The target is a DUF4102 domain-containing protein from Enterobacteriaceae.

Target sequence: MALTDLAIRHARLLGKAYRLSDCHGLYIQVNPSGSKLWYLKFRFGNKKNRMALGPYPLISLVLAREKQADRRRLILEGINPAEKRREEKRGGEPLYTLSPWRANGSPAT

Starting nanobody (VHH), numbered sequentially: QVQLVETGGGLVQPGGSLRLSCTASGFTSSFYLRTWYRQAPGKQRELVAVISRSGSVTNYTDSVRGRFTISRDNTKNMVYLQMNSLKPEDTAVYYCNVLNSDSWGQGTQVTVSS

A model of the two together, with the target as the first chain:
């Protein structure tokens, strides 16, 4: 069933994180802290992936759905939409972060 | 592969204004452009403003709300950030981006100081 903005705003806080699903792999995670974070589930190269899209309400339901639609278009063009996996797994995606991947793992340059 | 070009940065006094511009190549159109970010020295990059595909829905982080305006011109494939009432705290490199891209442009430096 598709989400509504009202349902997101009135989502109860529980003792553990839970998800409210929209369509096409889009969902919002409601954390015990009160933070609400958008995620997309998708497949690329037969692998299941998840990416964070940002916090609600900065990323509104309309904008989250547009991000989901853009993911579908990128996949159809053969472009992997997942890019910042480590930051997406921290449980907070309030702001984009760079820190783990200024990695100087390659000494060749 | 996405190539992002940010322009319009500069040095400005507190209370001043700047207008940043953004375009992208490597996708078929700029309708994927959705966001402005900024990164101050020693800090993580933060999302500043977002815009819908049509430009009719916008949102901002609290620190810039009322002072910054994101907009787009789909006929020119451009996204803009109008920055008014600039404060020293707004000093950062500003980046635009498409949704879910690992590619970043060089950014444009905004410096607010007397």
């Amino acid at each position: 069933m598709a989400l509504t903005d009202l349902a997101i705003r009135h989502a109860r806080l529980l003792g553990k994180a839970y998800r409210l699903s929209d369509c096409h792999g889009l969902y919002i995670q409601v954390n015990p802290s009160g933070s609400k974070l958008w995620y997309l589930k998708f497949r690329f190269g037969n692998k299941k992936n998840r990416m964070a899209l940002g916090p609600y309400p900065l990323i509104s339901l309309v904008l989250a759905r547009e991000k989901q639609a853009d993911r579908r278009r990128l996949i159809l063009e053969g472009i992997n939409p997942a890019e910042k996996r480590r930051e997406e797994k921290r449980g907070g995606e309030p702001l984009y972060t760079l820190s783990p991947w200024r990695a100087n793992g390659s000494p060749a340059t | 592969q996405v190539q992002l070009v940010e322009t319009g940065g500069g040095l400005v006094q507190p209370g001043g204004s700047l207008r940043l511009s953004c375009t992208a190549s490597g996708f078929t159109s700029s309708f994927y452009l959705r966001t402005w970010y900024r990164q101050a020295p020693g800090k993580q990059r933060e999302l500043v403003a977002v815009i819908s595909r049509s430009g009719s829905v916008t949102n901002y982080t609290d620190s810039v709300r009322g002072r910054f305006t994101i907009s787009r011109d789909n006929t020119k494939n451009m996204v803009y950030l109008q920055m008014n009432s600039l404060k020293p705290e707004d000093t950062a490199v500003y980046y635009c981006n498409v949704l879910n891209s690992d590619s970043w442009g060089q950014g444009t430096q905004v410096t607010v100081s007397s």

All structures and binding effects described here were computed, and none was measured.

## Variant 1: L33T and L99G

Together, L33T and L99G were predicted to improve binding over the starting design. The binder's Leu33, in CDR1, had made no lasting contact. Thr33 packed against Glu66 and Lys67 on a target helix and hydrogen-bonded to its Asp70 through both side chain and backbone. In CDR3, Gly99 gave up the packing of Leu99 against the target's Lys67 and Asp70.

The nanobody repositioned, and its Arg34 lost salt bridges to Glu66 and Asp70, while its Tyr32 gained a hydrogen bond to the target's Glu77. A small hydroxyl-bearing residue plausibly suited this charged surface, although the two effects could not be separated. Both replacements were kept.

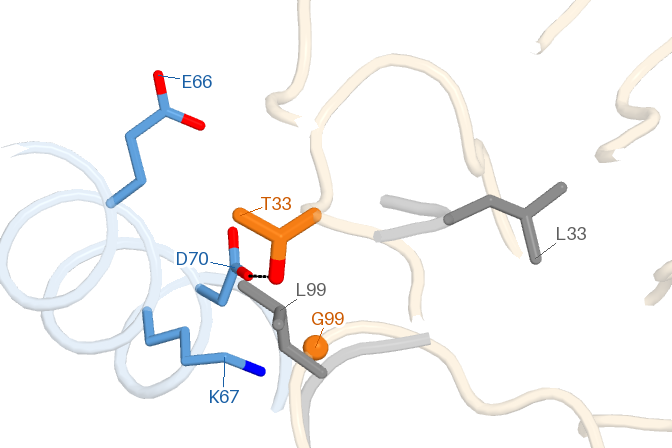
L33T and L99G beside target Glu66, Lys67 and Asp70, with old side chains in gray, new ones in orange and target residues in blue. Only one of the repeated predictions is pictured each time, with dashes for its possible hydrogen bonds; the text goes by what most predictions agree on, which may be fewer bonds.

## Variant 2: S52M and D102L

With S52M and D102L, predicted binding was much weaker than for the best design so far. The binder's Ser52 (CDR2) had only grazed the target's Leu63 and Glu66, and its Asp102 (CDR3) had lain lightly against Pro81, Ala82 and Leu98. Larger hydrophobic side chains might have filled out these loose contacts, but no reliable complex emerged to show which one caused trouble. Neither was kept.

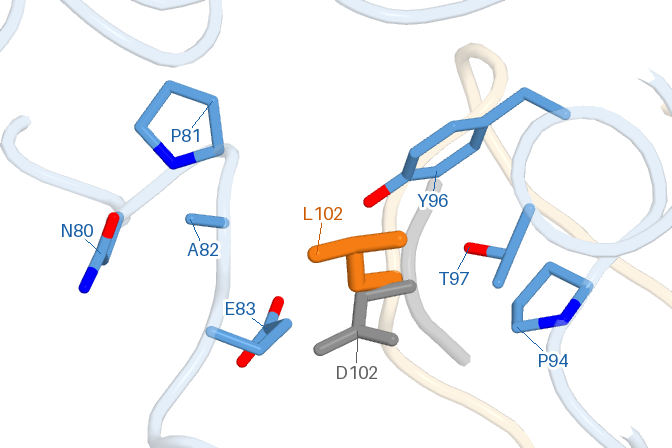
D102L near target residues including Asn80, Pro81 and Ala82.

## Variant 3: F31S and T35K

The predicted effect of F31S with T35K, both in CDR1, was strongly negative. Serine removed the ring that had packed on the target's Arg73, and lysine put a positive charge where Thr35 had brushed the target's Lys67. Lost packing and charge repulsion were both plausible, but the model could not place this variant with confidence, and it was dropped.

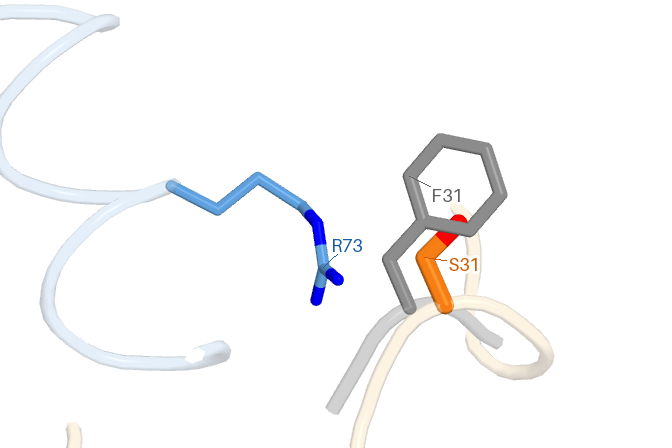
F31S next to the target's Arg73.

## Variant 4: V50H and G99D

Combining V50H with G99D was expected to reduce affinity sharply. Val50, in CDR2, had rested on the target's hydrophobic Ile59 and Leu63, a likely poor setting for a larger, polar histidine. Gly99 had been near the target's Asp70, which could repel a new carboxylate. Without a trustworthy pose, both explanations remained inferences. The pair was discarded.

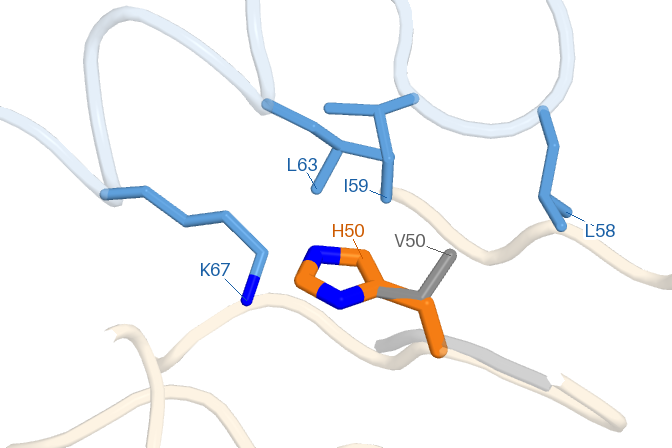
V50H laid onto the earlier design's pose, with target Leu58, Ile59, Leu63 and Lys67.

## Variant 5: Y32R and S52K

Y32R plus S52K ranked far worse than the best design so far. The binder's Tyr32 had lain across the target's Asp70, Arg73 and Leu74 and hydrogen-bonded to Glu77. Arginine sacrificed that aromatic surface and may have been repelled by Arg73. Lys52 offered a possible partner for the target's Glu66, yet no dependable binding mode was found, and neither replacement stayed.

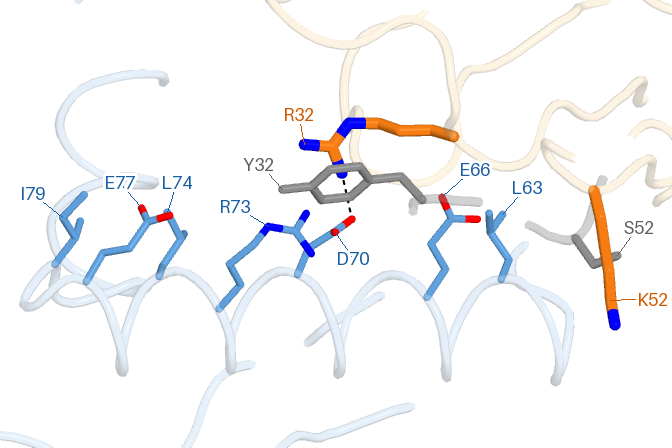
Y32R and S52K with target residues including Leu63, Glu66, Asp70, Arg73 and Glu77.

## Variant 6: F27M and V57I

Predicted binding became stronger with F27M and V57I. In CDR1, Met27 only skimmed the target's Glu77 and Ile79, as phenylalanine had. In CDR2, Ile57 kept valine's packing against the target's Leu63, with an extra carbon that may have improved the hydrophobic fit. The binder's Thr28 also gained hydrogen bonds to Glu77, so the benefit could have been partly indirect. Both replacements were carried forward.

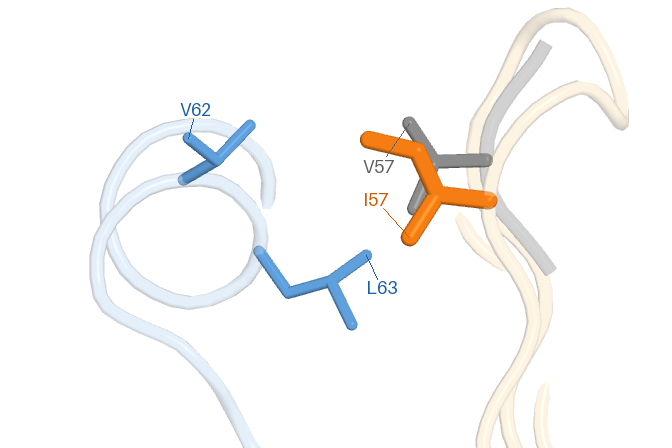
V57I beside the target's Val62 and Leu63.

## Variant 7: T28N and F31L

The CDR1 pair T28N and F31L was expected to enhance affinity. Asn28 lost threonine's packing and hydrogen bonds with the target's Glu77, while Leu31 packed on Arg73, where Phe31 had been making a backbone hydrogen bond.

Those local changes hardly explained a gain, but the pose also moved. In the binder's CDR3, Ser101 settled against the target's Leu74, and Asp102 packed on Asn80 and formed a hydrogen bond with it between backbones, although Asn100 lost its contacts with Leu53 and Arg71. The new CDR3 seating may have outweighed the losses. This became the best design so far.

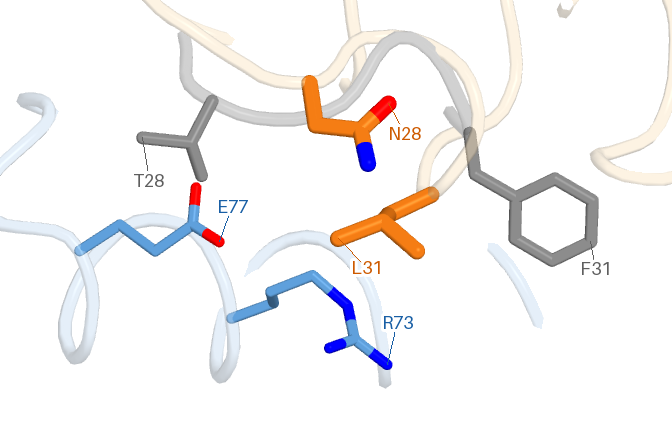
T28N and F31L with the target's Arg73 and Glu77.

## Variant 8: S101L

S101L left predicted binding essentially unchanged. Where the binder's serine had packed only on the target's Leu74, leucine also reached Ile79 and Pro81, a sensible hydrophobic match. However, the nanobody shifted, its Val2 left Ile79, and its Asp102 lost both packing and backbone bonding with Asn80. Gains and losses apparently cancelled, and Ser101 was retained.

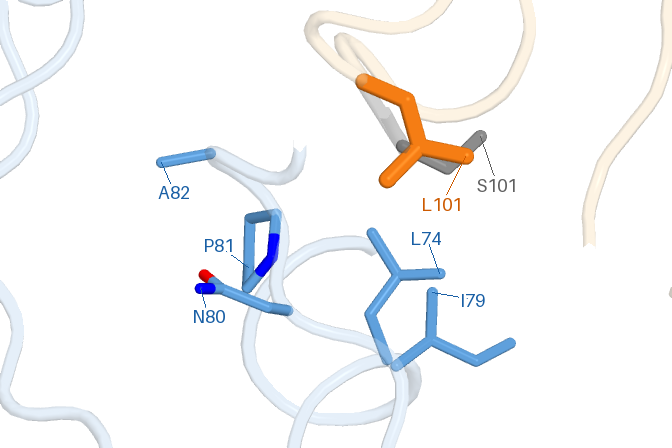
S101L among target Leu74, Ile79, Asn80, Pro81 and Ala82.

## Variant 9: N59V

N59V, in CDR2, was predicted to impair binding. The binder's Asn59 had hydrogen-bonded to the backbone of Pro57 and Leu58 in a target loop while packing on Leu58. Valine packed on Leu58 and Leu63, but its side chain could not form those bonds. In the altered pose, the binder's Leu47 came off Leu58 and Ile59, and its Val50 came off Ile59. The amide probably held the neighboring hydrophobic contacts in register, and it stayed.

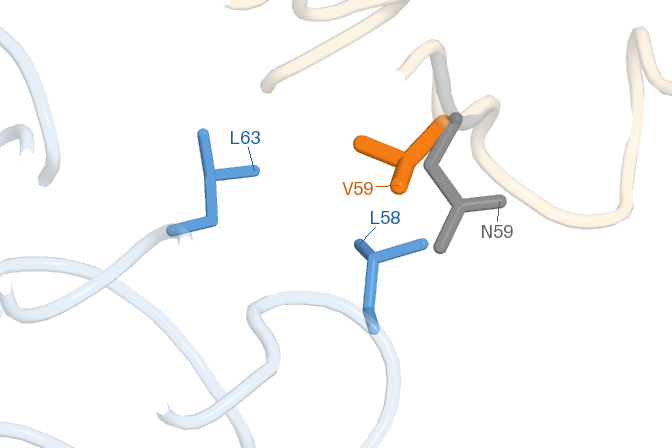
N59V near target Leu58 and Leu63, with the old binder laid onto the new pose.

## Variant 10: S52D and R53K

Introducing S52D and R53K in CDR2 had no appreciable predicted effect. Arg53 had formed a salt bridge with the target's Asp70, along with packing and a backbone hydrogen bond at Glu66. Lys53 kept none of these and sat near the target's positive Arg73, while Asp52 approached the negative Glu66. The contacts looked less favorable and did not account for the neutral result. Neither replacement was adopted.

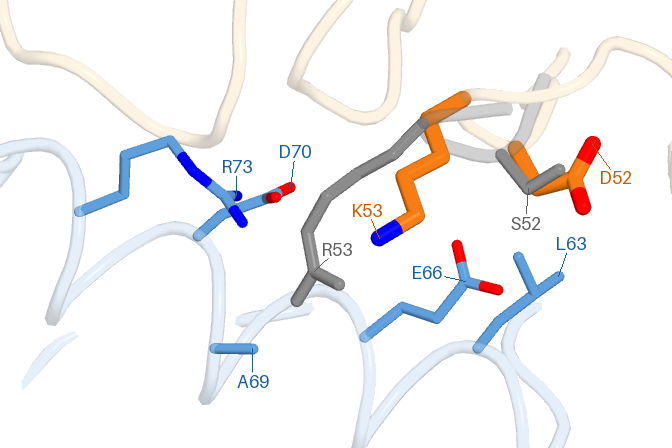
S52D and R53K facing target Leu63, Glu66, Ala69, Asp70 and Arg73.

## Variant 11: T33S and S101I

T33S with S101I ranked worse than the best design so far. Ser33 preserved the hydrogen bonds to the target's Asp70 and added one to Lys67, but lacked threonine's packing on Glu66. Ile101 packed on the target's Leu74, as serine had. The pose changed, and the binder's Asp102 moved its backbone bond from Asn80 to Pro81.

Because S101L had lost the Asn80 contact without a net penalty, the missing threonine methyl was a reasonable suspect, though it was not tested alone. Both replacements were dropped.

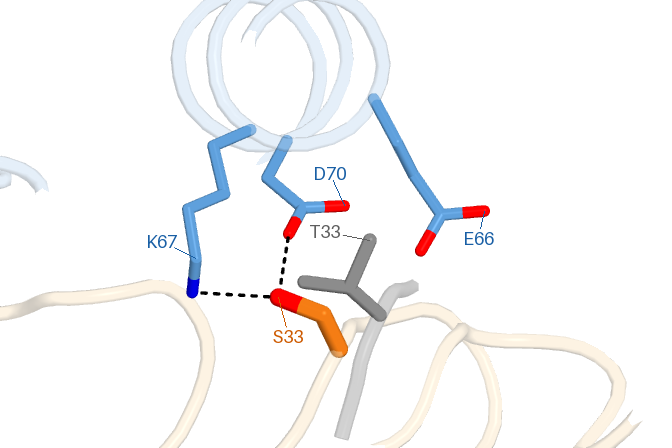
T33S against the target's Glu66, Lys67 and Asp70.

## Variant 12: R34S

On its own, R34S was predicted to improve binding. The binder's Arg34 had lost its salt bridges in the first variant, and neither it nor serine made a persistent contact here. The neighboring Thr35, however, gained a hydrogen bond to the target's Lys67. Removing a bulky, unpaired positive side chain may have let CDR1 settle better against the helix. Ser34 was carried forward.

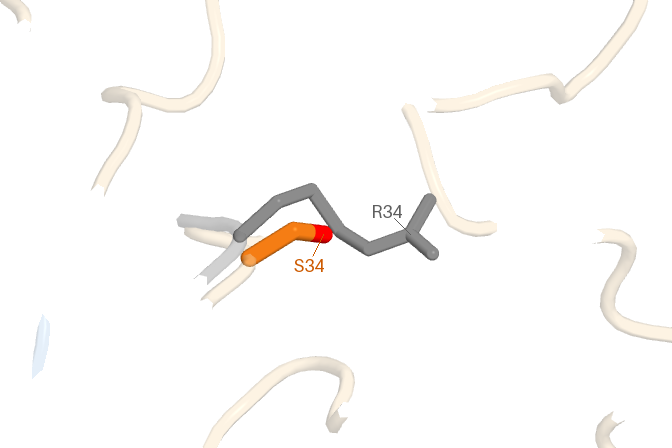
R34S, with no target residue close enough to be drawn.

## Variant 13: N59F

Predicted binding was far weaker with N59F. Like valine, phenylalanine packed on the target's Leu58 and Leu63 while forfeiting the hydrogen bonds to the loop backbone. The nanobody moved, and packing was lost between its Val50 and the target's Ile59, its Thr33 and Lys67, and its Arg53 and Glu66. Both hydrophobic replacements thus pointed to a need for the amide, with the ring's bulk perhaps explaining the larger penalty. Asn59 remained.

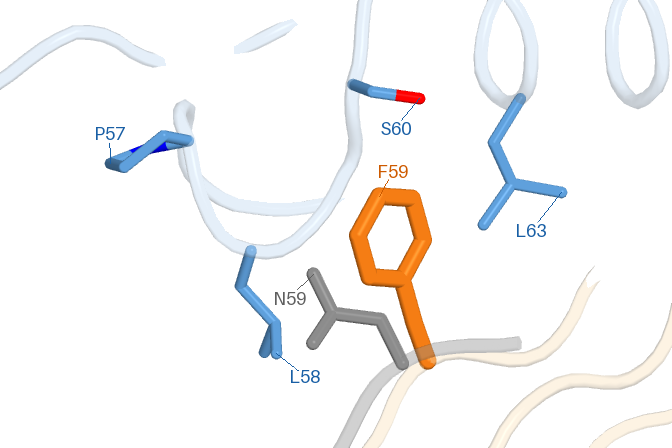
N59F beside target Pro57, Leu58, Ser60 and Leu63.

## Variant 14: Y32H and T33I

Y32H and T33I together had a strongly negative predicted effect. His32 maintained tyrosine's packing on the target's Asp70, Arg73 and Leu74, and even added hydrogen bonds to Asp70 and Glu77. Ile33 still packed on Lys67 and Asp70, but lost the Glu66 contact and threonine's hydrogen bonds to Asp70.

As the pose shifted, the binder's Thr35 also lost its bond to the target's Lys67, and its Asn100 lost one to Ala82. Placing a nonpolar group against the Asp70 carboxylate was a likely cost, although histidine could have contributed. The pair was not kept.

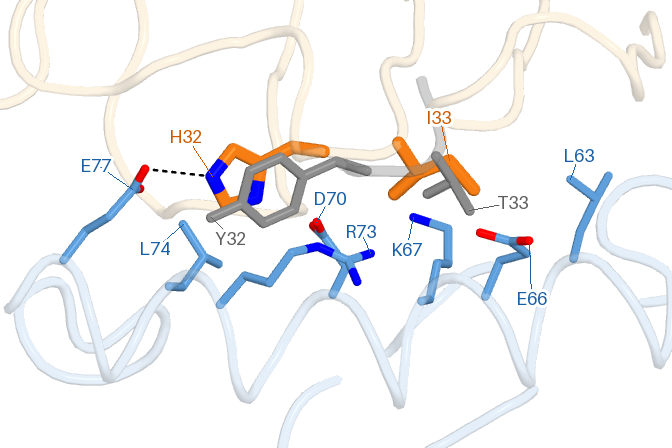
Y32H and T33I along the target helix bearing Glu66, Lys67, Asp70, Arg73 and Leu74.

## Variant 15: V50R

V50R was expected to reduce affinity greatly. It put a long, charged side chain where the binder's valine had packed on the target's Ile59 and Leu63, and no credible pose resulted. Being a single replacement, it showed that a change here could suffice to disrupt the modelled complex. Together with the histidine variant, it suggested a site suited to a compact hydrophobe, and Val50 stayed.

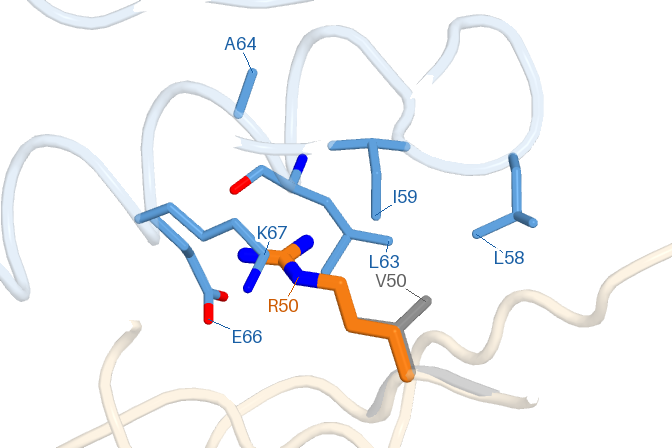
V50R laid onto the earlier design's pose, near target residues including Ile59, Leu63 and Lys67.

## Variant 16: L31M and Y32L

The combination of L31M and Y32L ranked far worse than the best design so far. Leu31 had packed on the target's Arg73 and bonded to it through the backbone, whereas Met31 made only glancing contact. Leu32 kept the packing on Asp70 but no longer covered Arg73 or Leu74. In the shifted pose, the binder's Val2 also left the target's Ile79, and its Asn100 lost the bond to Ala82. Weakening both contacts with Arg73 probably loosened this end of the interface, and neither replacement was retained.

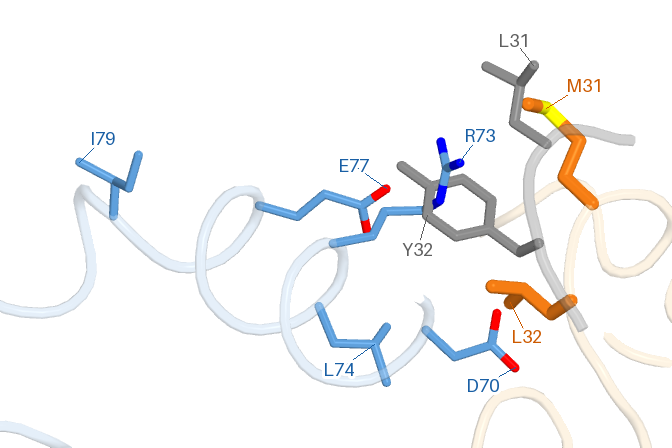
L31M and Y32L with target Asp70, Arg73, Leu74, Glu77 and Ile79.

## The resulting design

The best design overall was variant 12, carrying F27M, T28N, F31L, L33T, R34S, V57I and L99G. It ranked far better than the starting nanobody and had a confidently predicted interface.

Final sequence: QVQLVETGGGLVQPGGSLRLSCTASGMNSSLYTSTWYRQAPGKQRELVAVISRSGSITNYTDSVRGRFTISRDNTKNMVYLQMNSLKPEDTAVYYCNVGNSDSWGQGTQVTVSS

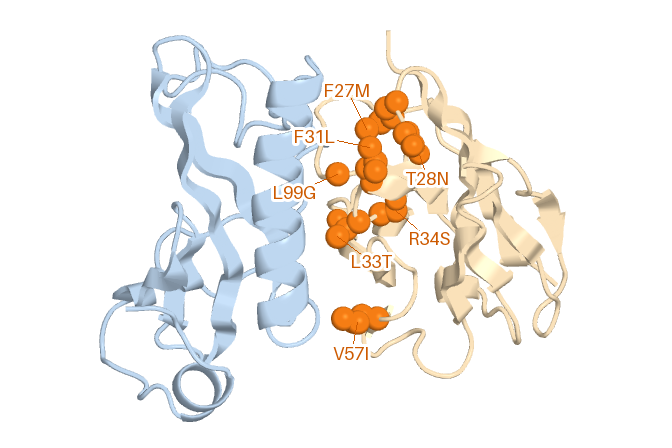
The whole final complex, with the target in pale blue, the binder in pale orange and side chains that differ from the start as orange spheres.

## What the predictions favor

Along the target's charged helix, the predictions favored a small side chain able to both pack and hydrogen-bond at binder position 33, where threonine engaged Glu66, Lys67 and Asp70. Beside it, they favored Leu31 against Arg73, a broad aromatic Tyr32 over Asp70, Arg73 and Leu74, and Thr35 bonding to Lys67. Every variant that replaced Tyr32 fared much worse, though each carried a second replacement. Serine was preferred to an unpaired arginine at position 34.

On the target's Leu58, Ile59 and Leu63 patch, the favored binder residues were aliphatic: Leu47, Val50 and Ile57, with Asn59 supplying hydrogen bonds to the adjacent loop backbone. In CDR3, Asn100 and Asp102 bonded to the backbone of the target's Ala82 and Asn80, and extra hydrophobic bulk at position 101 brought no predicted gain.

The clearest things to avoid were a large charged residue at binder position 50 and a hydrophobic replacement for Asn59. Paired replacements also argued, less directly, against long side chains at position 52 and against losing the hydroxyl at position 33.